Interviewer: The target is a methyltransferase type 12 domain-containing protein: MTDTTGASGYAVNAQYYDLIFPSAHRDAMRAALGALVSGASRVVEIGSGTGLFTEALVAGLPAGGEVFAVEPAPVMRAALTTRLAALGDPPVTVLPDDALTADVDGPVDAVVMLHVLTHFSPADRQALWRRWVPRLRSDGLVVVDVQAPQEPVAVPATVMPGRALGRRRYDSAAEAAVDGDRLVWTVTYRVHEGDRLISEESVSFPSFVASDEVLHAELREAGCEPVTDAPAGVLAWRRR

The starting design is a 73-residue minibinder: MITLEEAFEEFSKFLKKVKKQGKMTKEQEKELEELFKIHKELLENGKVDGDQSFPSFMLLVKMVELIKKYANK

In silico complex, binder last:
Amino acid sequence: MTDTTGASGYAVNAQYYDLIFPSAHRDAMRAALGALVSGASRVVEIGSGTGLFTEALVAGLPAGGEVFAVEPAPVMRAALTTRLAALGDPPVTVLPDDALTADVDGPVDAVVMLHVLTHFSPADRQALWRRWVPRLRSDGLVVVDVQAPQEPVAVPATVMPGRALGRRRYDSAAEAAVDGDRLVWTVTYRVHEGDRLISEESVSFPSFVASDEVLHAELREAGCEPVTDAPAGVLAWRRR
Amino acid sequence: MITLEEAFEEFSKFLKKVKKQGKMTKEQEKELEELFKIHKELLENGKVDGDQSFPSFMLLVKMVELIKKYANK
């Protein structure tokens, strides 16, 4: 009995995520965050994961600023806190609650969620907005990555080149299967030494696809207005 | 499992079949041809810089979306 989207799925992801996360995409997302939220004094990050983007948020804080990093998975938090410890004394509060139960006292300047939104059903997204939009100060930001795909489509299992670390090479493959109005993504991580396959592990997770149009409608209903000049790759809204 | 090159070759073959069926407008054909051109550039860049593989994969996903959309008309 194995649930690859639960605790065991996070354990697989945590081993490889930072090694194989595409550098160009990571760097573009970090730059987009800097453009949108640099100078924000109180930032909530939903789904901090291993802290790939938490570090960029910290770098953009003004004096006295802070980040609240919400990450319910213990294995992800282990990587997150290891990364944060390497930064010295960053002003980051790690919250082990899930996004629908976590709490932050007082107004915040931004709520950021990257590469996590498709884990939330439409009903859970509405609960997410009801919880976090009221915590924003007036003109505070919600920031989300652009979703892809935005419709349920099957994608064949496709191998992407990876990277080397020492004698090992790490690559991955991704595939999507349609499950009604959502997707099931399967990511397969492979470890090689020379031409020999050392290991192969897979994780599957559902994806609740959402178009930009749907998200705009949800956030407008929640009391936000879209930012029309957001950097490529992100969507943003300001609380009225 | 297939490579990104193999995936685009499969979609190229499928696109030719759909064109023969007359299901696409000239505008739709032009759109898909533009995407295949961009893909060729990304695949060549990915052979030199592996980080370019992600834009190529995202283009694959977009092409799958468009073919599904056009084939269902």

Where do they meet?

Designer: The binder's third helix lies along target residues A148 to P161, a stretch rich in proline and valine, and also reaches the target's P22, H25, A174 and W185. The binder's N-terminus pairs with the target backbone at A157 and V159. All structures and outcomes here are computed predictions, not laboratory measurements.

Interviewer: What does F54L/E65R/K68E do?

Designer: Binder F54 rests against target P22 and H25, while E65 and K68 hydrogen-bond to the target backbone at Q150 and P152, respectively. Predicted affinity decreases sharply, and no reliable pose emerges. The lost ring or either charge reversal could be responsible.

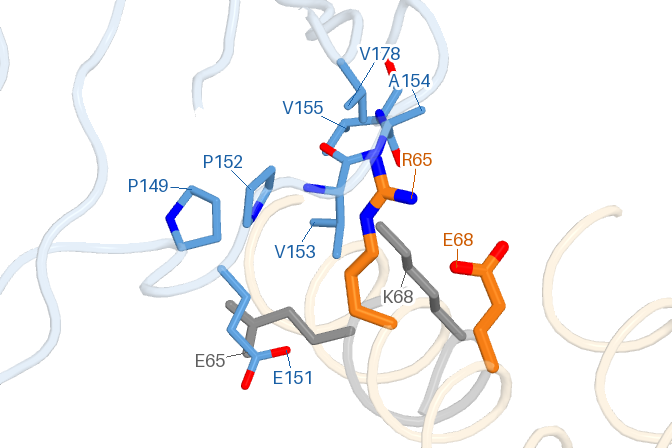
E65R/K68E overlaid on the earlier pose near target P149, E151 and V153, with old side chains gray, new ones orange and target residues blue. Here and below, any dashes link polar atoms that lie close in one sampled model; the text counts only contacts that most of the models share.

Interviewer: And E65P/K68V?

Designer: Besides making those backbone bonds, the old side chains touch target P149 and V153. Predicted affinity decreases, with the binder's placement uncertain. Neither new side chain can hydrogen-bond, and proline may distort the helix.

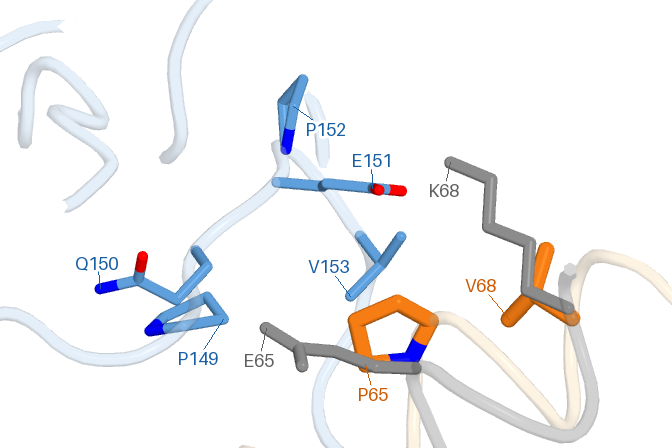
E65P/K68V beside target P149 through V153.

Interviewer: What about F54Y/L60F?

Designer: Binder F54 meets target P22 and H25, and L60 only grazes target T158. Predicted affinity increases, making this the best design so far. Y54 keeps the same partners, while F60 reaches target P156. An aromatic ring against proline plausibly adds useful packing, though either change could contribute.

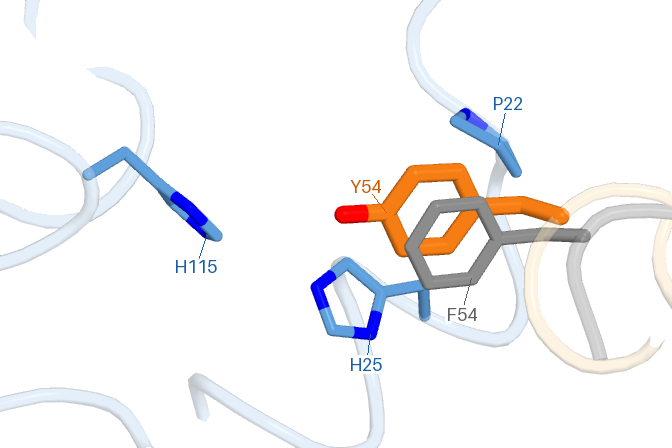
F54Y with target P22, H25 and H115.

Interviewer: From there, how does T3W/Y54E fare?

Designer: Binder T3 brushes target T158 and V159, and Y54 lies against target P22 and H25. There is a large decrease in predicted affinity, and the pose is unresolved. Glutamate gives up the ring's packing surface, while tryptophan might crowd the N-terminal contact.

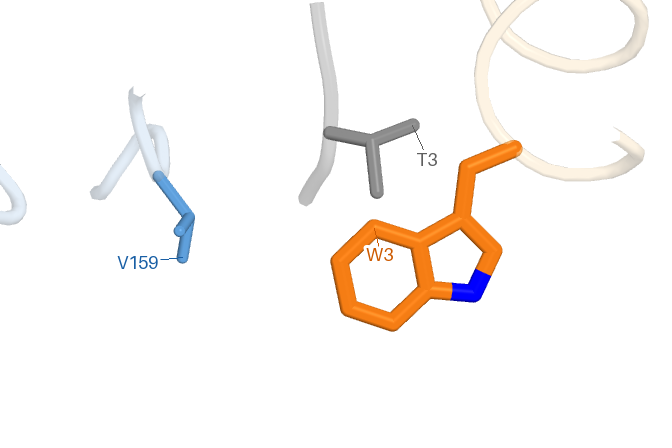
T3W overlaid on the earlier pose, near target V159.

Interviewer: What happens with I2V/M58G?

Designer: Binder I2 touches target P156 and makes the N-terminal backbone pairing, while M58 contacts target A148. Predicted affinity decreases, leaving no dependable pose. Both changes remove nonpolar surface, and glycine may loosen the helix.

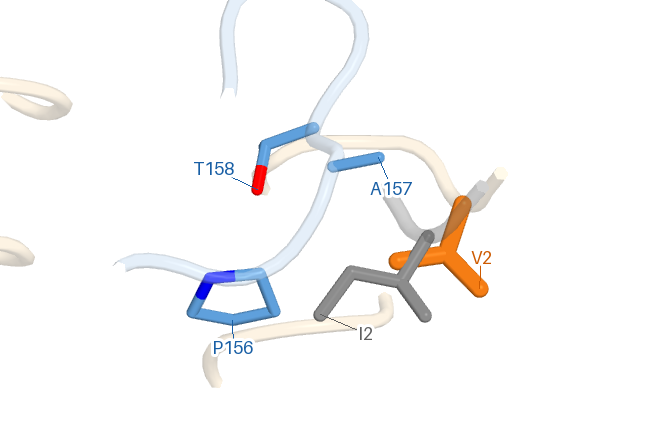
I2V beside target P156, A157 and T158.

Interviewer: And I2L/L4Q/E65D?

Designer: Binder I2 and L4 touch target P156 and T158, and E65 bonds to the target backbone at Q150 and E151. This variant's predicted affinity decreases steeply. Without a trustworthy pose, disturbed N-terminal packing cannot be told apart from an effect of the shorter acid.

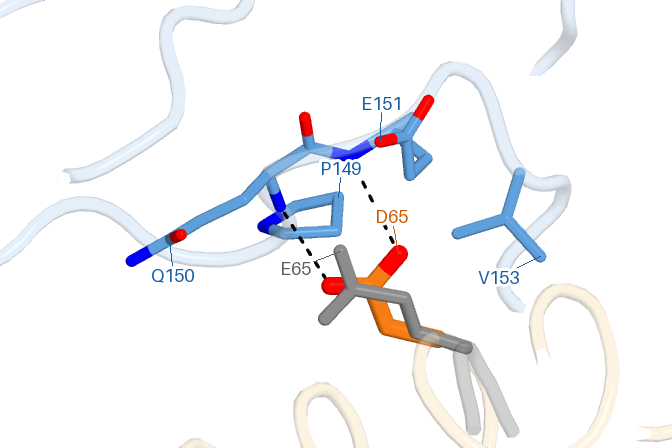
E65D with target P149, Q150, E151 and V153.

Interviewer: What comes of Y54F/F60Y/K68H?

Designer: Binder Y54 meets target P22 and H25, F60 covers target P156, and K68 contacts target P152 and V153. Predicted affinity decreases, and the new contacts are uncertain. One ring loses a hydroxyl, another gains one and the lysine's reach is gone, any of which might matter.

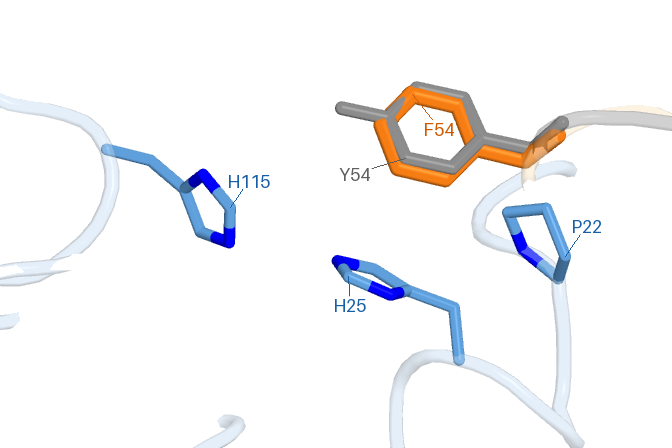
Y54F near target P22, H25 and H115.

Interviewer: How about L4M/F60L?

Designer: Binder L4 sits against target T158, and F60 against target P156. The result is a decrease in predicted affinity. M4 keeps its contact, but L60 loses P156 and merely skims T158. That suggests the ring is useful, although its removal is not isolated.

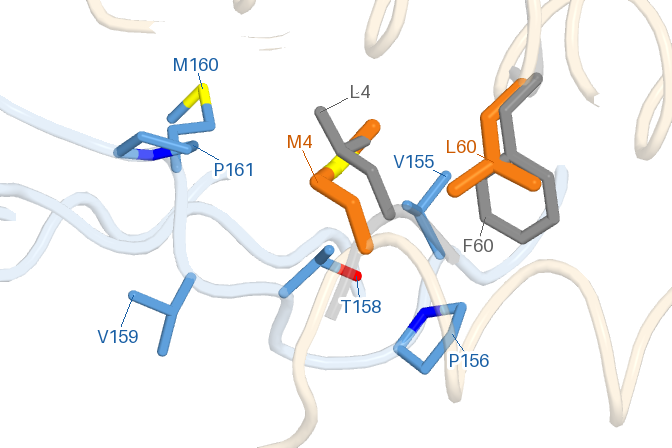
L4M/F60L with target V155, P156 and T158.

Interviewer: What does S53G/P55D do?

Designer: Binder S53 touches target P161, while P55 has no lasting target contact. Predicted affinity increases, and both changes carry forward. G53 only brushes target M160 and P161, and D55 has no steady partner. Elsewhere, binder V48 gains target P161 and D51 gains target P22, while M58 loses target A148. The start of the helix may be adjusting so that the preceding loop fits closer.

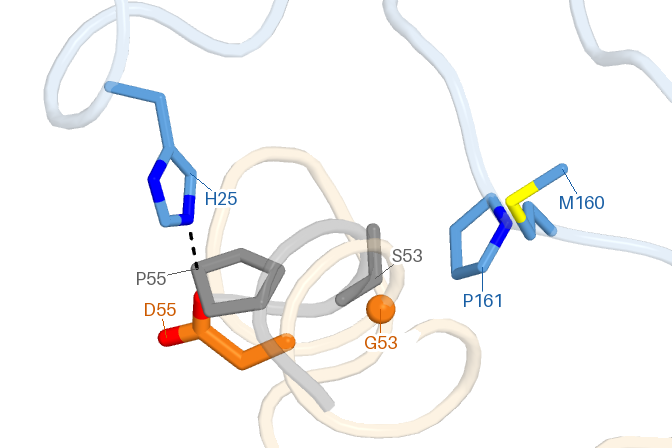
S53G/P55D near target H25, M160 and P161.

Interviewer: And G50N/D55S/K69Y?

Designer: Binder G50 lightly touches target P161 and G162, while D55 and K69 make no consistent contact. Predicted affinity decreases greatly, with no credible pose. The loop may need glycine's small size or flexibility, but the contacts explain little.

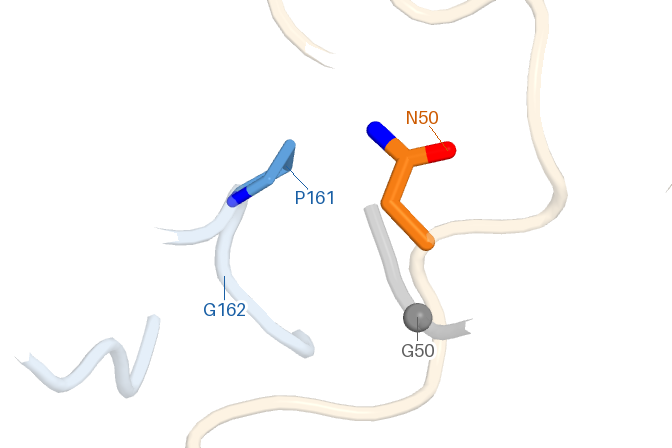
G50N beside target P161 and G162.

Interviewer: What about D51R/Y54H/V64I?

Designer: Binder D51 hydrogen-bonds to target S23 and A24, Y54 meets target P22 and H25, and V64 grazes target V153 and A154. A large decrease in predicted affinity follows, and the binder cannot be placed reliably. Aspartate accepts hydrogen bonds in a way arginine cannot, which is one possible cause.

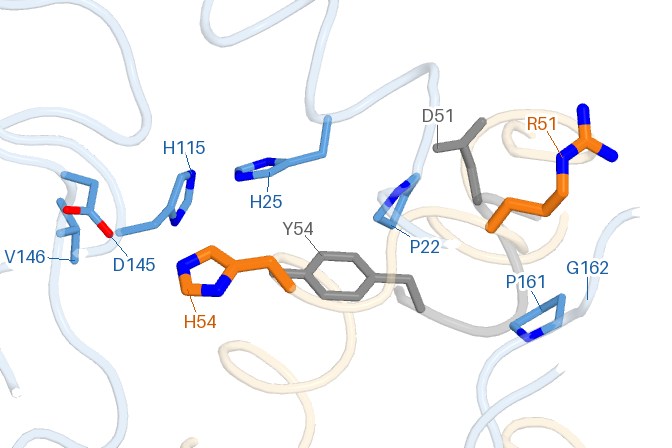
D51R/Y54H among target P22, H25, H115 and P161.

Interviewer: How does L15E/E65D/K68H compare?

Designer: Binder L15 has no steady target partner. E65 bonds to the target backbone at Q150 and E151, and K68 at P152. Predicted affinity increases, so this becomes the best design so far.

D65 keeps the Q150 bond, H68 hydrogen-bonds to target E151 and touches V153, and E15 stays unengaged. The pose shifts: binder L43, Y54 and F60 gain target P161, F21 and T158, respectively, while binder M1 leaves target V159, A173 and T188. Shorter side chains at 65 and 68 may let the helix settle differently. E65D also appears in an earlier losing variant, so the accompanying changes matter.

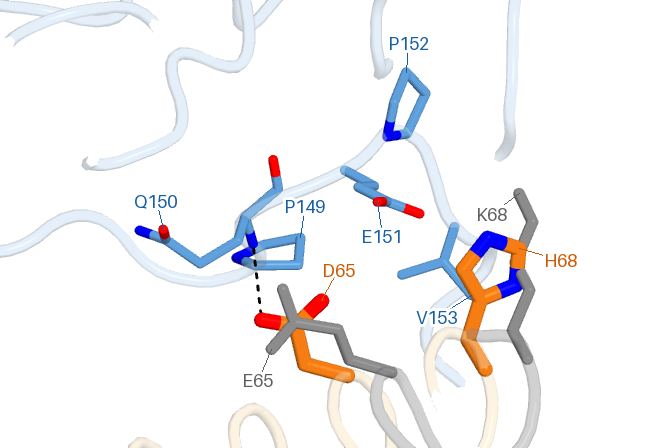
E65D/K68H alongside target P149 through V153.

Interviewer: What happens with G53K/F57V?

Designer: Binder G53 skims target M160 and P161, and F57 nestles among target T158, M160, A174 and W185. Predicted affinity decreases sharply, and no clear pose remains. Valine probably underfills that largely nonpolar pocket, and lysine may crowd its edge.

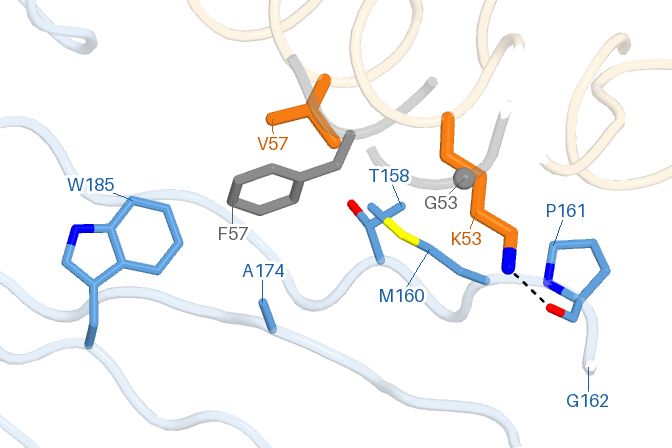
G53K/F57V with target T158, M160, P161, A174 and W185.

Interviewer: And F60Q/V64Q?

Designer: Binder F60 covers target V155, P156 and T158, and V64 touches target V153. Here predicted affinity decreases substantially. Q60 loses steady contact, though Q64 keeps V153 and bonds to the target's A154 backbone. The pose moves, restoring binder M1's contacts but pulling L43 and V48 off target P161, and Y54 off target F21. The added hydrogen bond apparently cannot replace the lost packing.

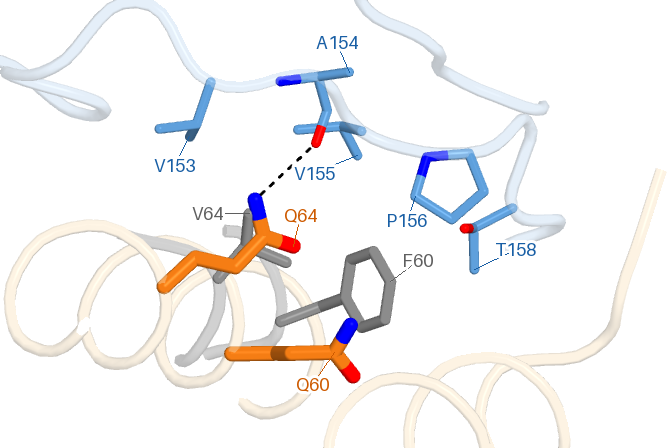
F60Q/V64Q near target V153, A154, V155, P156 and T158.

Interviewer: What does V64A/D65E give?

Designer: Binder V64 contacts target V153, while D65 touches target P149 and bonds to the Q150 backbone. Predicted affinity decreases by a wide margin. A64 only brushes target A154 and P156, yet E65 adds a bond to target E151's backbone, and binder K69 forms a salt bridge with E151. Lost nonpolar packing may outweigh these gains, but the contacts do not clearly explain so large an effect.

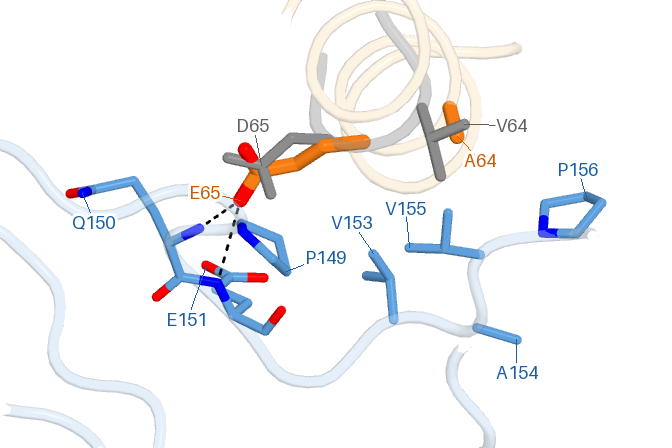
V64A/D65E beside target P149, Q150, E151 and V153.

Interviewer: How about D65Q/I67M/A71G?

Designer: Binder D65 meets target P149 and Q150, while I67 and A71 have no regular target partners. Predicted affinity increases, and the changes are kept. Q65 retains the P149 contact and Q150 backbone bond, M67 and G71 remain unengaged, and binder V64 loses target V153. A neutral amide might suit the neighborhood of acidic E151, but the contacts leave the gain unexplained.

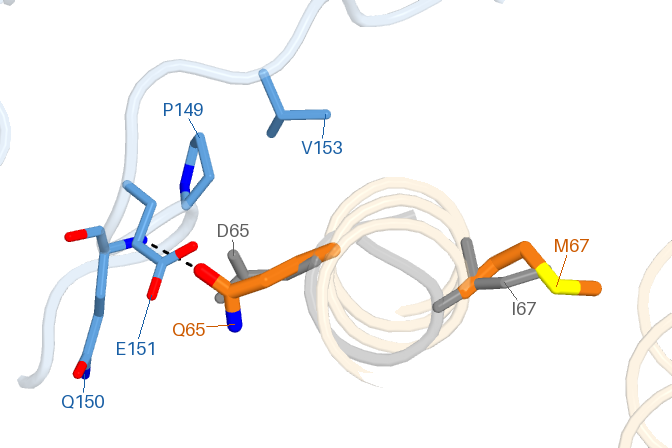
D65Q/I67M with target P149, Q150, E151 and V153.

Interviewer: And L43V/Y54F/D55P?

Designer: Binder L43 touches target P161, and Y54 lies against target F21 and R26. D55 now hydrogen-bonds to target S23 and the H25 backbone. Predicted affinity decreases. V43 just grazes target V159, F54 meets target F21, H25 and H115, and P55 scarcely reaches target P22. Losing aspartate's bonds and leucine's reach probably costs something, and the missing hydroxyl may too.

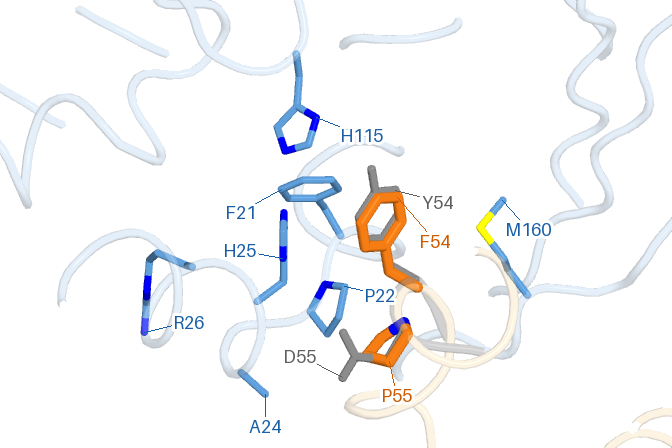
Y54F/D55P among target F21, P22, H25, R26 and H115.

Interviewer: Which design is best overall?

Designer: The one carrying L15E/S53G/F54Y/P55D/L60F/E65Q/I67M/K68H/A71G. It has a confidently modelled interface and a large increase in predicted affinity over the start: MITLEEAFEEFSKFEKKVKKQGKMTKEQEKELEELFKIHKELLENGKVDGDQGYDSFMLFVKMVQLMHKYGNK

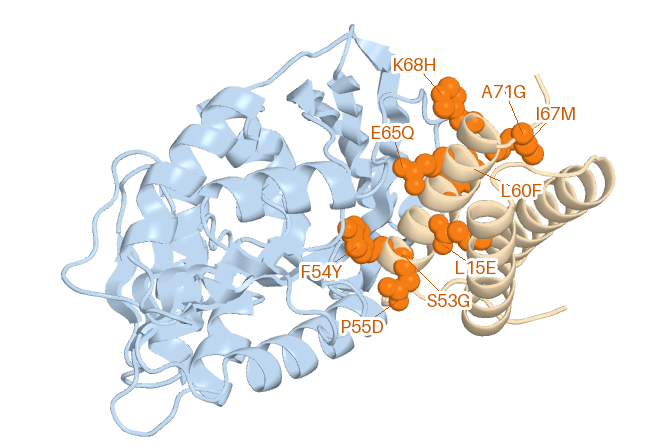
The whole final complex, with the target pale blue, the binder pale orange and side chains that differ from the start as orange spheres.

Interviewer: What does this target want from a binder?

Designer: The predictions favor a helix with an aromatic face: Y54 against target F21 and R26, F57 in the pocket of target T158, M160, A174 and W185, and F60 over target V155, P156 and T158. Aliphatic side chains extend that surface, with binder L43 and V48 on target P161, and V61 on target A148 and P149.

Polar residues are favored at both ends. Following the small G53, binder D55 bonds to target S23 and H25. At the other end, Q65 bonds to the target's Q150 backbone, H68 rests on target V153, and K69 pairs with target E151.

Because every variant combines changes, preferences at single positions remain inferences. Still, the predictions argue against removing the rings at binder positions 54, 57 and 60, placing proline at 65 or glycine at 58, enlarging G50, D51 or G53, and trading nonpolar packing for extra hydrogen bonds.